The target is the CRISPR-associated endoribonuclease Cas2.

Target sequence: MLFWVIYDISDDRLRLKVSEKCKDYGLKRLQKSAFFGDMSKNSAETLAVEVEKILSDEKNTEEDCVFLLPMCKSCISKKITIGRGFDEEQFMDKFYTFFR

Starting binder sequence: PSPGVAREADRLLEQMYEAFERGDRKEMKRIMEKIYNLLGGNEADIHEALFNFTVRKLNEPGVSLRMIADFIIAFHEILAEVSQ

The predicted pose of the binder on its target:
């Protein structure tokens, strides 16, 4: 399944941690804060949990956000958002995933 | 799609993004109908056009990453409405 990972993280150290996680999951960097690649749904969910932990373990991250978006029409209704973004969560207490 | 069609789709996506920035969802839907018709309702071509547009926007100086992500979400919501 193809996914976008797009993030807006103010702290350089946290931004690096998130970027390294994206690389660990085999995603390719398209821009400074944008990755794209093929992951299973389970891998995408695990990545979302790890990124949430990175941000939630630190202070002053309430303005930060991470979008994990599937690239297909049927998947957009189950997006994963961390931080500021959409209010709805579909299978995690703090975020939701777009899948079909 | 041909290079001319791809350029037109990208131009329409830019207009849709501008409508998104001002909160004009009605205009976004009207533009989506144009994109859908231009690409013959081919979902692969529509997603490729969005991908190419998104890469271009990500390269623009001073771009809002949140705005781009929110646009992608809104795009797919509107595409679902138009394609029904």
């Amino acid at each position: 399944m193809l996914f976008w990972v797009i993030y807006d993280i103010s702290d350089d150290r946290l931004r690096l941690k998130v970027s390294e996680k994206c690389k660990d999951y085999g995603l390719k960097r398209l821009q400074k804060s944008a990755f794209f690649g093929d992951m299973s749904k389970n891998s995408a969910e695990t990545l979302a949990v790890e990124v949430e932990k990175i941000l939630s373990d630190e202070k002053n991250t309430e303005e930060d956000c991470v979008f994990l978006l599937p690239m297909c029409k049927s998947c957009i209704s189950k997006k994963i958002t961390i931080g500021r973004g959409f209010d709805e969560e579909q299978f995690m207490d703090k975020f939701y995933t777009f899948f079909r | 799609p041909s290079p001319g069609v791809a350029r037109e789709a990208d131009r329409l996506l830019e207009q849709m993004y501008e409508a998104f920035e001002r909160g004009d969802r009605k205009e976004m839907k009207r533009i989506m109908e144009k994109i859908y018709n231009l690409l013959g309702g081919n979902e692969a071509d529509i997603h490729e056009a969005l991908f190419n547009f998104t890469v271009r926007k990500l390269n623009e100086p001073g771009v809002s990453l949140r705005m781009i992500a929110d646009f992608i979400i809104a795009f797919h919501e509107i595409l679902a409405e138009v394609s029904q």

Every structure and every effect on binding described here comes from computer prediction, and none has been measured.

What happens when the binder takes the swaps L58R and I72L together? Predicted affinity decreases. Originally, L58 in helix 3 rests against target W4, Q31 and A34, and I72 in helix 4 meets target L69. The variant has no reliable placement on the target. A charged arginine may suit that largely nonpolar patch poorly, but either swap could be responsible, and the starting design remains the parent sequence.

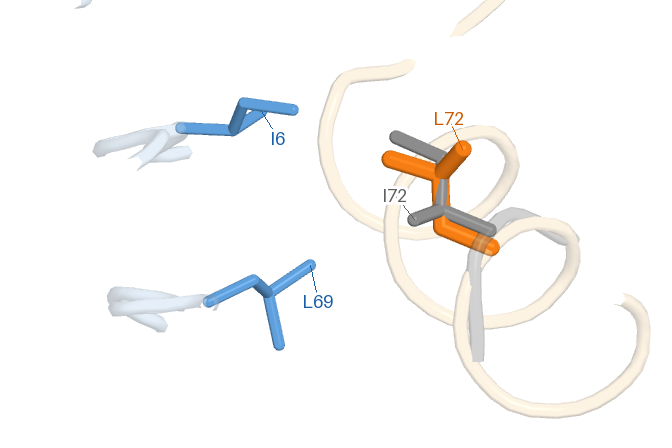
I72L, overlaid on the earlier pose near target I6 and L69, with the old side chain gray, the new one orange and target residues blue. Each close-up shows one of several predicted models, with close polar atoms joined by dashes; the text counts only contacts that most of the models share.

Does V63A, in a binder loop, make a difference? Computed binding stays about level. Neither valine nor alanine makes lasting contact with the target here, which probably explains the indifference. The parent sequence keeps V63.

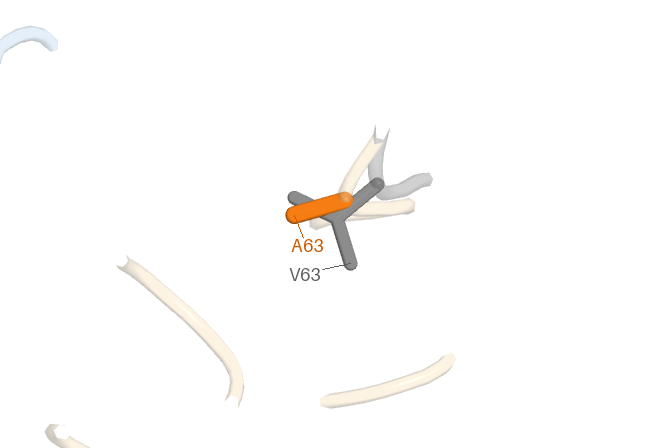
V63A, with no target residue near enough to draw.

How does reversing a charge in helix 4 with R66E play out? The swap is expected to reduce affinity. Binder R66 lies against target C65, whereas the glutamate variant finds no convincing pose. The target's acidic E63 is nearby, so repulsion is a plausible cause. Arginine stays.

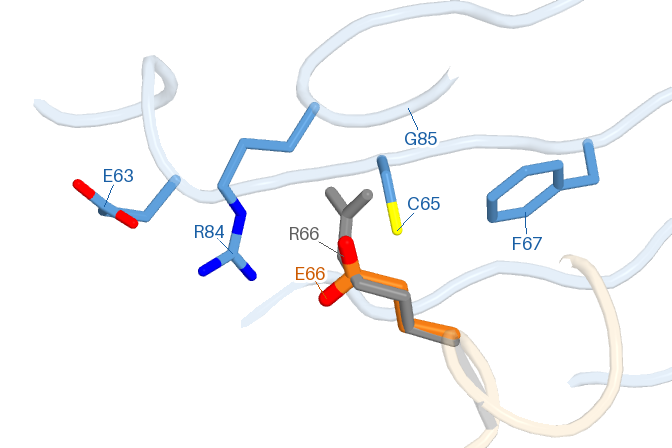
R66E, overlaid on the earlier pose near target E63, C65 and F67.

And if R66K is paired with H47E? Computed binding goes down, and the pair is dropped. H47 in helix 3 sits against target M71, C72 and K73 and hydrogen bonds to the backbone of K73, but the variant's pose is too uncertain to trace new contacts. Since lysine preserves the charge at 66, losing the histidine's fit is a reasonable suspect, though neither swap is tested alone.

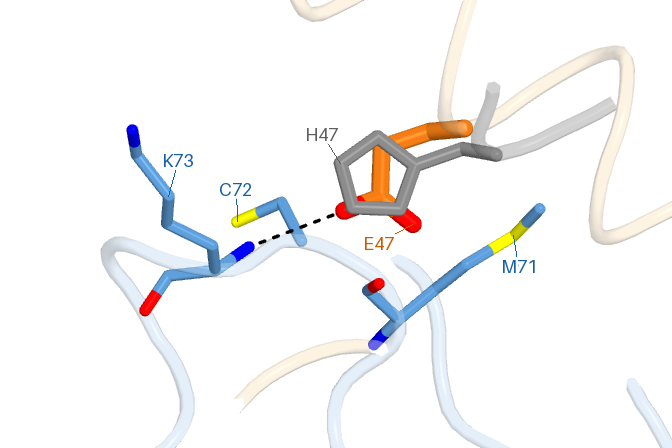
H47E beside target M71, C72 and K73.

What do T54I in helix 3 and S83E in helix 4 do together? Predicted affinity increases sharply. Isoleucine touches target W4 as threonine did, but offers the indole ring a wholly nonpolar surface. Where serine made a hydrogen bond to target K73, glutamate lies against it and forms a salt bridge. Binder I72 also reaches W4, while H47 stops packing against K73. Both swaps make chemical sense, and the credit cannot be divided. This variant becomes the parent sequence.

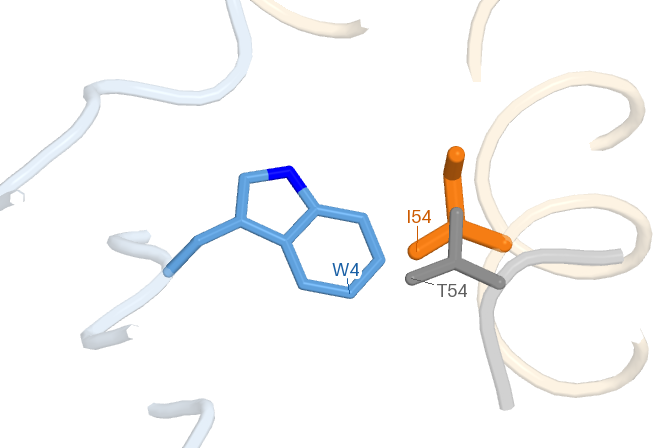
T54I beside target W4.

What follows from H76F in helix 4? Computed binding goes down steeply. Binder H76 leans on target K73 and I76, and with phenylalanine there is no dependable pose. The old contacts do not explain so large a loss from exchanging one ring for another. Histidine is retained.

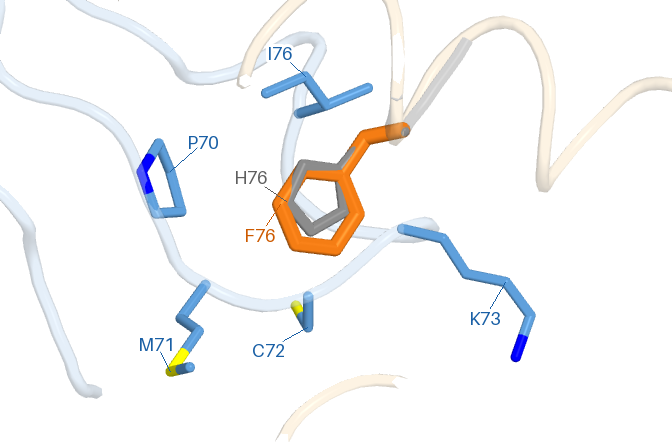
H76F, overlaid on the earlier pose near target M71, C72, K73 and I76.

How do R66V and E77D fare, both in helix 4? Predicted affinity is essentially unchanged. In the current parent sequence, R66 touches target D8 and C65, forms a salt bridge with D8 and hydrogen bonds to the backbone of target E63. Valine trades all this for contact with target F67, and binder H76 gains a hydrogen bond to the backbone of target M71. Neither acid at 77 engages the target steadily. A positive charge at 66 thus seems dispensable, even though a negative one is unfavorable. Neither swap is kept.

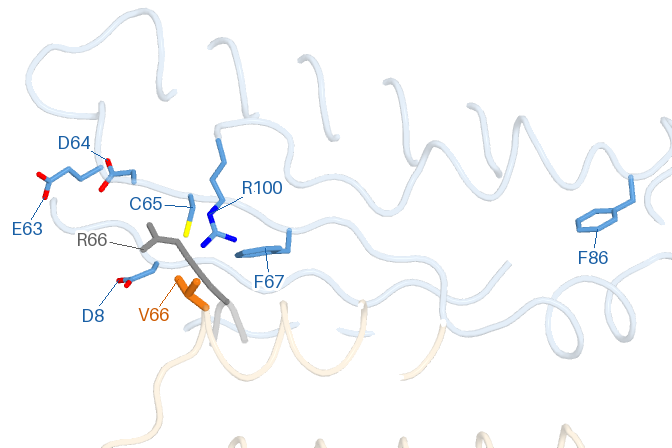
R66V among target D8, E63, C65 and F67.

What about combining I73F with E83R? This pair is expected to reduce affinity. Binder I73, in helix 4, fits against target L69, K79 and Y96, and E83 pairs with target K73. Neither replacement holds a stable contact. The ring may be too bulky for the isoleucine's niche, and arginine would face a like charge, so either could do the damage. Both are discarded.

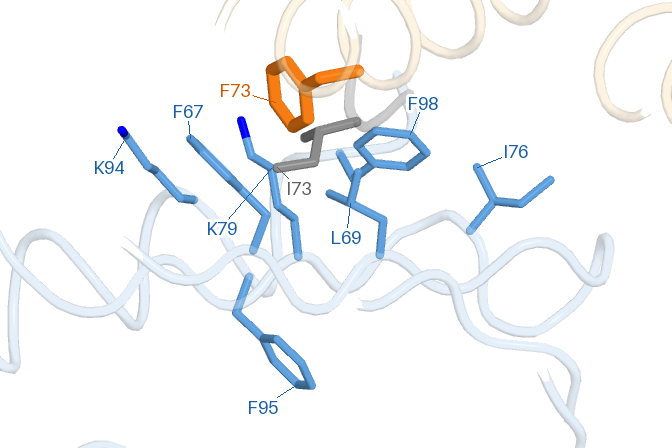
I73F near target F67, L69, I76 and K79.

Where does D70L, midway along helix 4, take the design? Computed binding goes up substantially. Aspartate only grazes target F67, while leucine nestles against F67, F86 and F91. Binder F20 also picks up target F91, and binder R25 reaches target F99. As the only swap, it earns the credit, probably because aromatic rings are better covered by a hydrocarbon side chain than by a charge that prefers water. L70 joins the parent sequence.

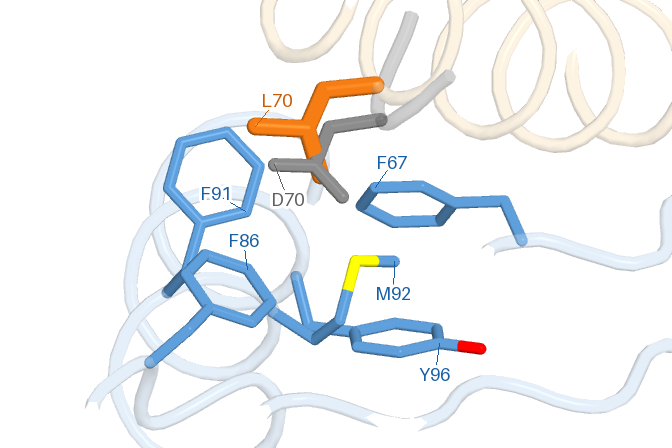
D70L among target F67, F86 and F91.

Now what if L65M and H76F are made together in helix 4? Predicted affinity increases. Methionine keeps the leucine's contact with target I6 and adds S33. Histidine by now touches target C72, K73 and I76, and phenylalanine extends that set to M71. Binder F51 moves from target M71 to L30, and binder F20 loses target F91.

The same H76F swap was strongly unfavorable earlier, so its surroundings seem to matter. L70 or M65 may steady the helix enough for the ring to settle, although the gain cannot be assigned to either new swap alone. Both are carried forward.

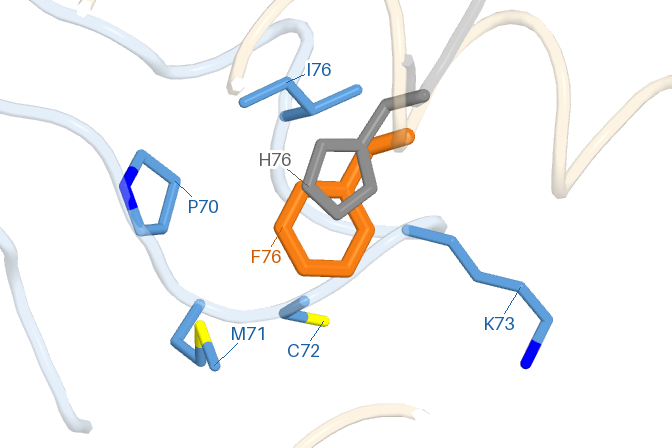
H76F beside target M71, C72, K73 and I76.

Does E77Y alter the picture? Computed binding hardly moves. Binder E77 now sits near the like charge of target E88. Tyrosine removes that pairing, touches target I76 and hydrogen bonds to K79 and E88. Meanwhile, binder R66 loses its salt bridge to target D8 and its contact with C65, so gains and losses may cancel. The parent sequence is unchanged.

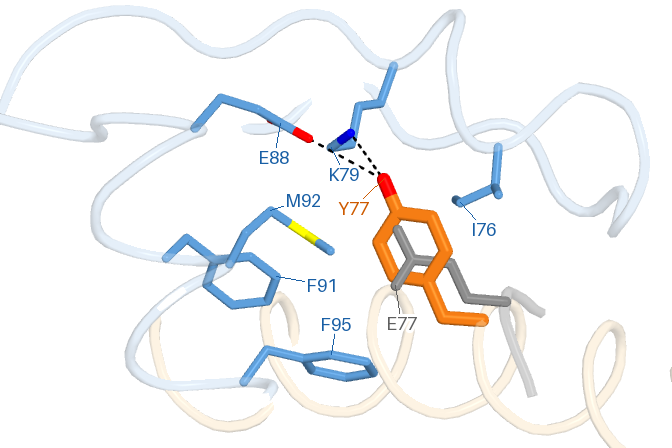
E77Y near target I76, K79 and E88.

What comes of A69E with L79Y, both in helix 4? Predicted affinity decreases markedly. The small binder A69 tucks against target I6 and F67, and binder L79 lies along target K73. The variant cannot be positioned with any certainty. Forcing a larger, charged group into the alanine's nonpolar space is a likely problem, though tyrosine may contribute too. Neither is adopted.

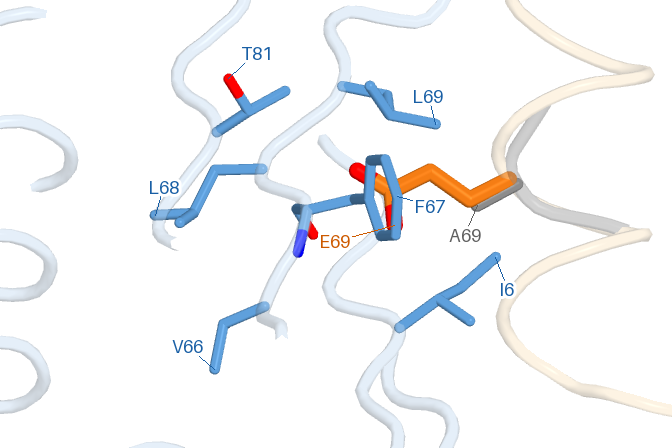
A69E, overlaid on the earlier pose near target I6, F67 and L69.

What is the effect of R22Y in helix 1 along with M65N? Expected affinity remains much the same. Binder position 22 only brushes target F98 with either residue. Asparagine keeps the methionine's contact with target I6 and hydrogen bonds to target Q31 and the backbones of Y7 and S33. Binder K26 and V55 also reach target F99 and L30, respectively. A polar group seems acceptable at 65 when it finds partners, but the parent sequence stands.

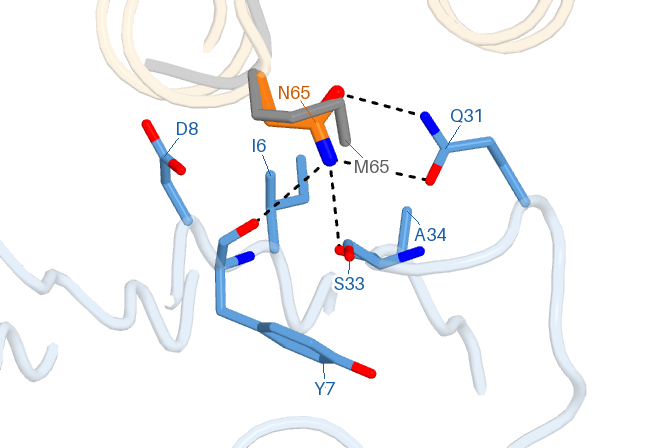
M65N among target I6, Y7, Q31 and S33.

Suppose two side chains shrink, through I72V and F76L: what then? Computed binding goes down a long way. Valine holds on to target L69 but loses the isoleucine's contact with W4. Leucine keeps target M71 and I76 but gives up C72 and K73, and binder L50 also lets go of M71. Both replacements are still hydrophobic, which suggests that size and shape matter here too. I72 and F76 stay.

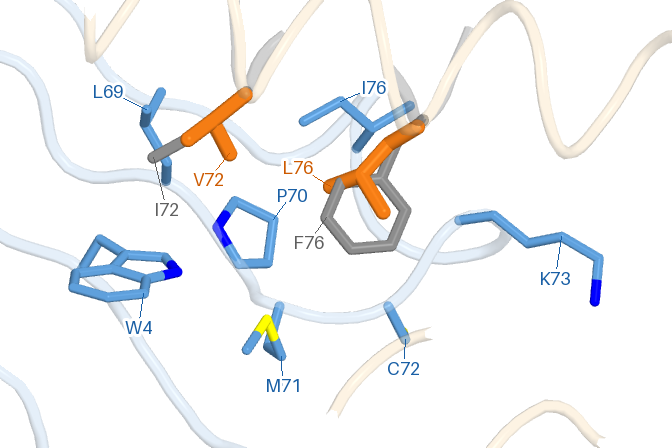
F76L and I72V near target W4, L69, M71, C72, K73 and I76.

How does the binder respond to F51I in helix 3 plus L70H? Predicted affinity decreases greatly, and both swaps are set aside. Isoleucine retains the phenylalanine's contacts with target W4 and F36 but exchanges L30 for M71. Binder L70 is by now seated against target F67, F91 and F95, whereas histidine merely skims F67 and E88. Binder F20 also loses target F95. This fits the idea that position 70 needs a nonpolar side chain, although F51I may share the blame.

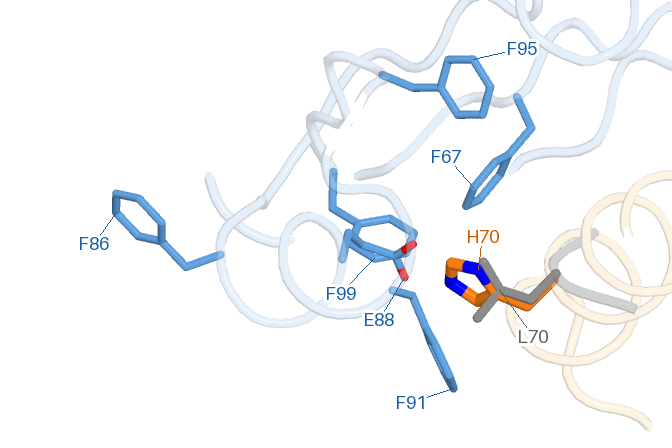
L70H near target F67, E88, F91 and F95.

What does L50Y in helix 3 bring? It is expected to reduce affinity considerably. Leucine touches target M71, and tyrosine keeps that contact while also lying against target W4 and hydrogen bonding to it. However, binder A69 loses target I6 and binder I73 loses target F67. The larger ring may be prying helix 4 away, at a cost its own new contacts cannot repay. Leucine remains.

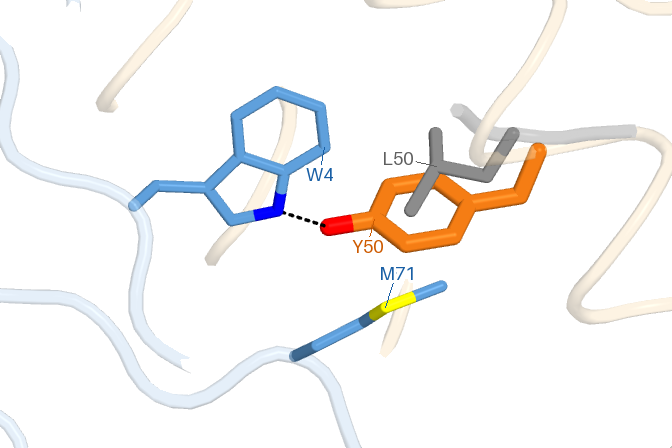
L50Y beside target W4 and M71.

What happens with F76V by itself? Computed binding goes down. Of the phenylalanine's partners, target M71, C72, K73 and I76, valine keeps only K73. Binder F20, L50 and L79 also lose their respective contacts with target F95, M71 and K73. In this setting, a broad ring apparently supports the packing around it as well as its own. F76 is kept.

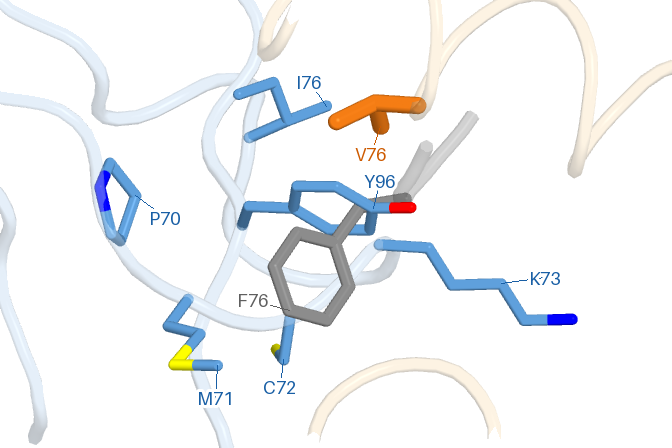
F76V near target M71, C72, K73 and I76.

Does adding a single hydroxyl through A69S matter? Predicted affinity decreases. Alanine touches target I6 and F67, and serine only F67, though binder M65 gains target Y7. The hydroxyl has no evident hydrogen bond to the target, so it is probably costly to bury, in line with the suspicion about glutamate here. Alanine stays.

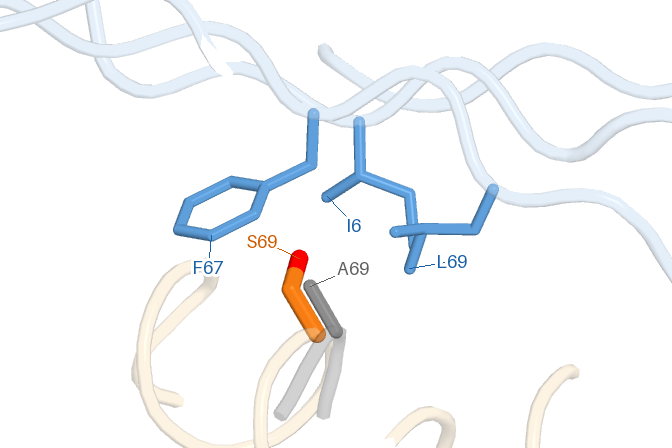
A69S beside target I6, F67 and L69.

The best design overall is therefore the parent sequence carrying T54I, L65M, D70L, H76F and S83E. Its computed binding is far above that of the start, and its interface is predicted with confidence.

Final binder sequence: PSPGVAREADRLLEQMYEAFERGDRKEMKRIMEKIYNLLGGNEADIHEALFNFIVRKLNEPGVSMRMIALFIIAFFEILAEVEQ

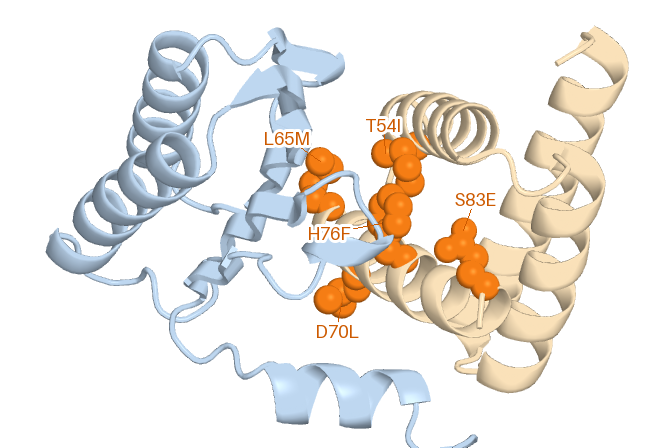
The final complex, with the target pale blue, the binder pale orange and side chains that differ from the start as orange spheres.

So what does this target want from a binder? The predictions favor closely fitted nonpolar side chains on helices 3 and 4. The clearest case is leucine at binder position 70, against target F67, F91 and F95. They also favor alanine at 69 against target I6 and F67, leucine at 50 against target M71 and, once L70 and M65 are present, phenylalanine at 76 across target M71, C72, K73 and I76. On evidence from paired swaps, they support binder F51, I54 and I72 around target W4, binder L58 and I73 on the neighboring strands, and glutamate at 83 facing target K73.

Binder positions 22, 63, 65 and 77 appear more forgiving, at least of the residues tried. The predictions argue against an acid at 66, polar groups at 69 or 70, a bulky ring at 50 and smaller side chains at 76. Extra hydrogen bonds alone bring no predicted gain in these variants, particularly when they come at the expense of nonpolar packing.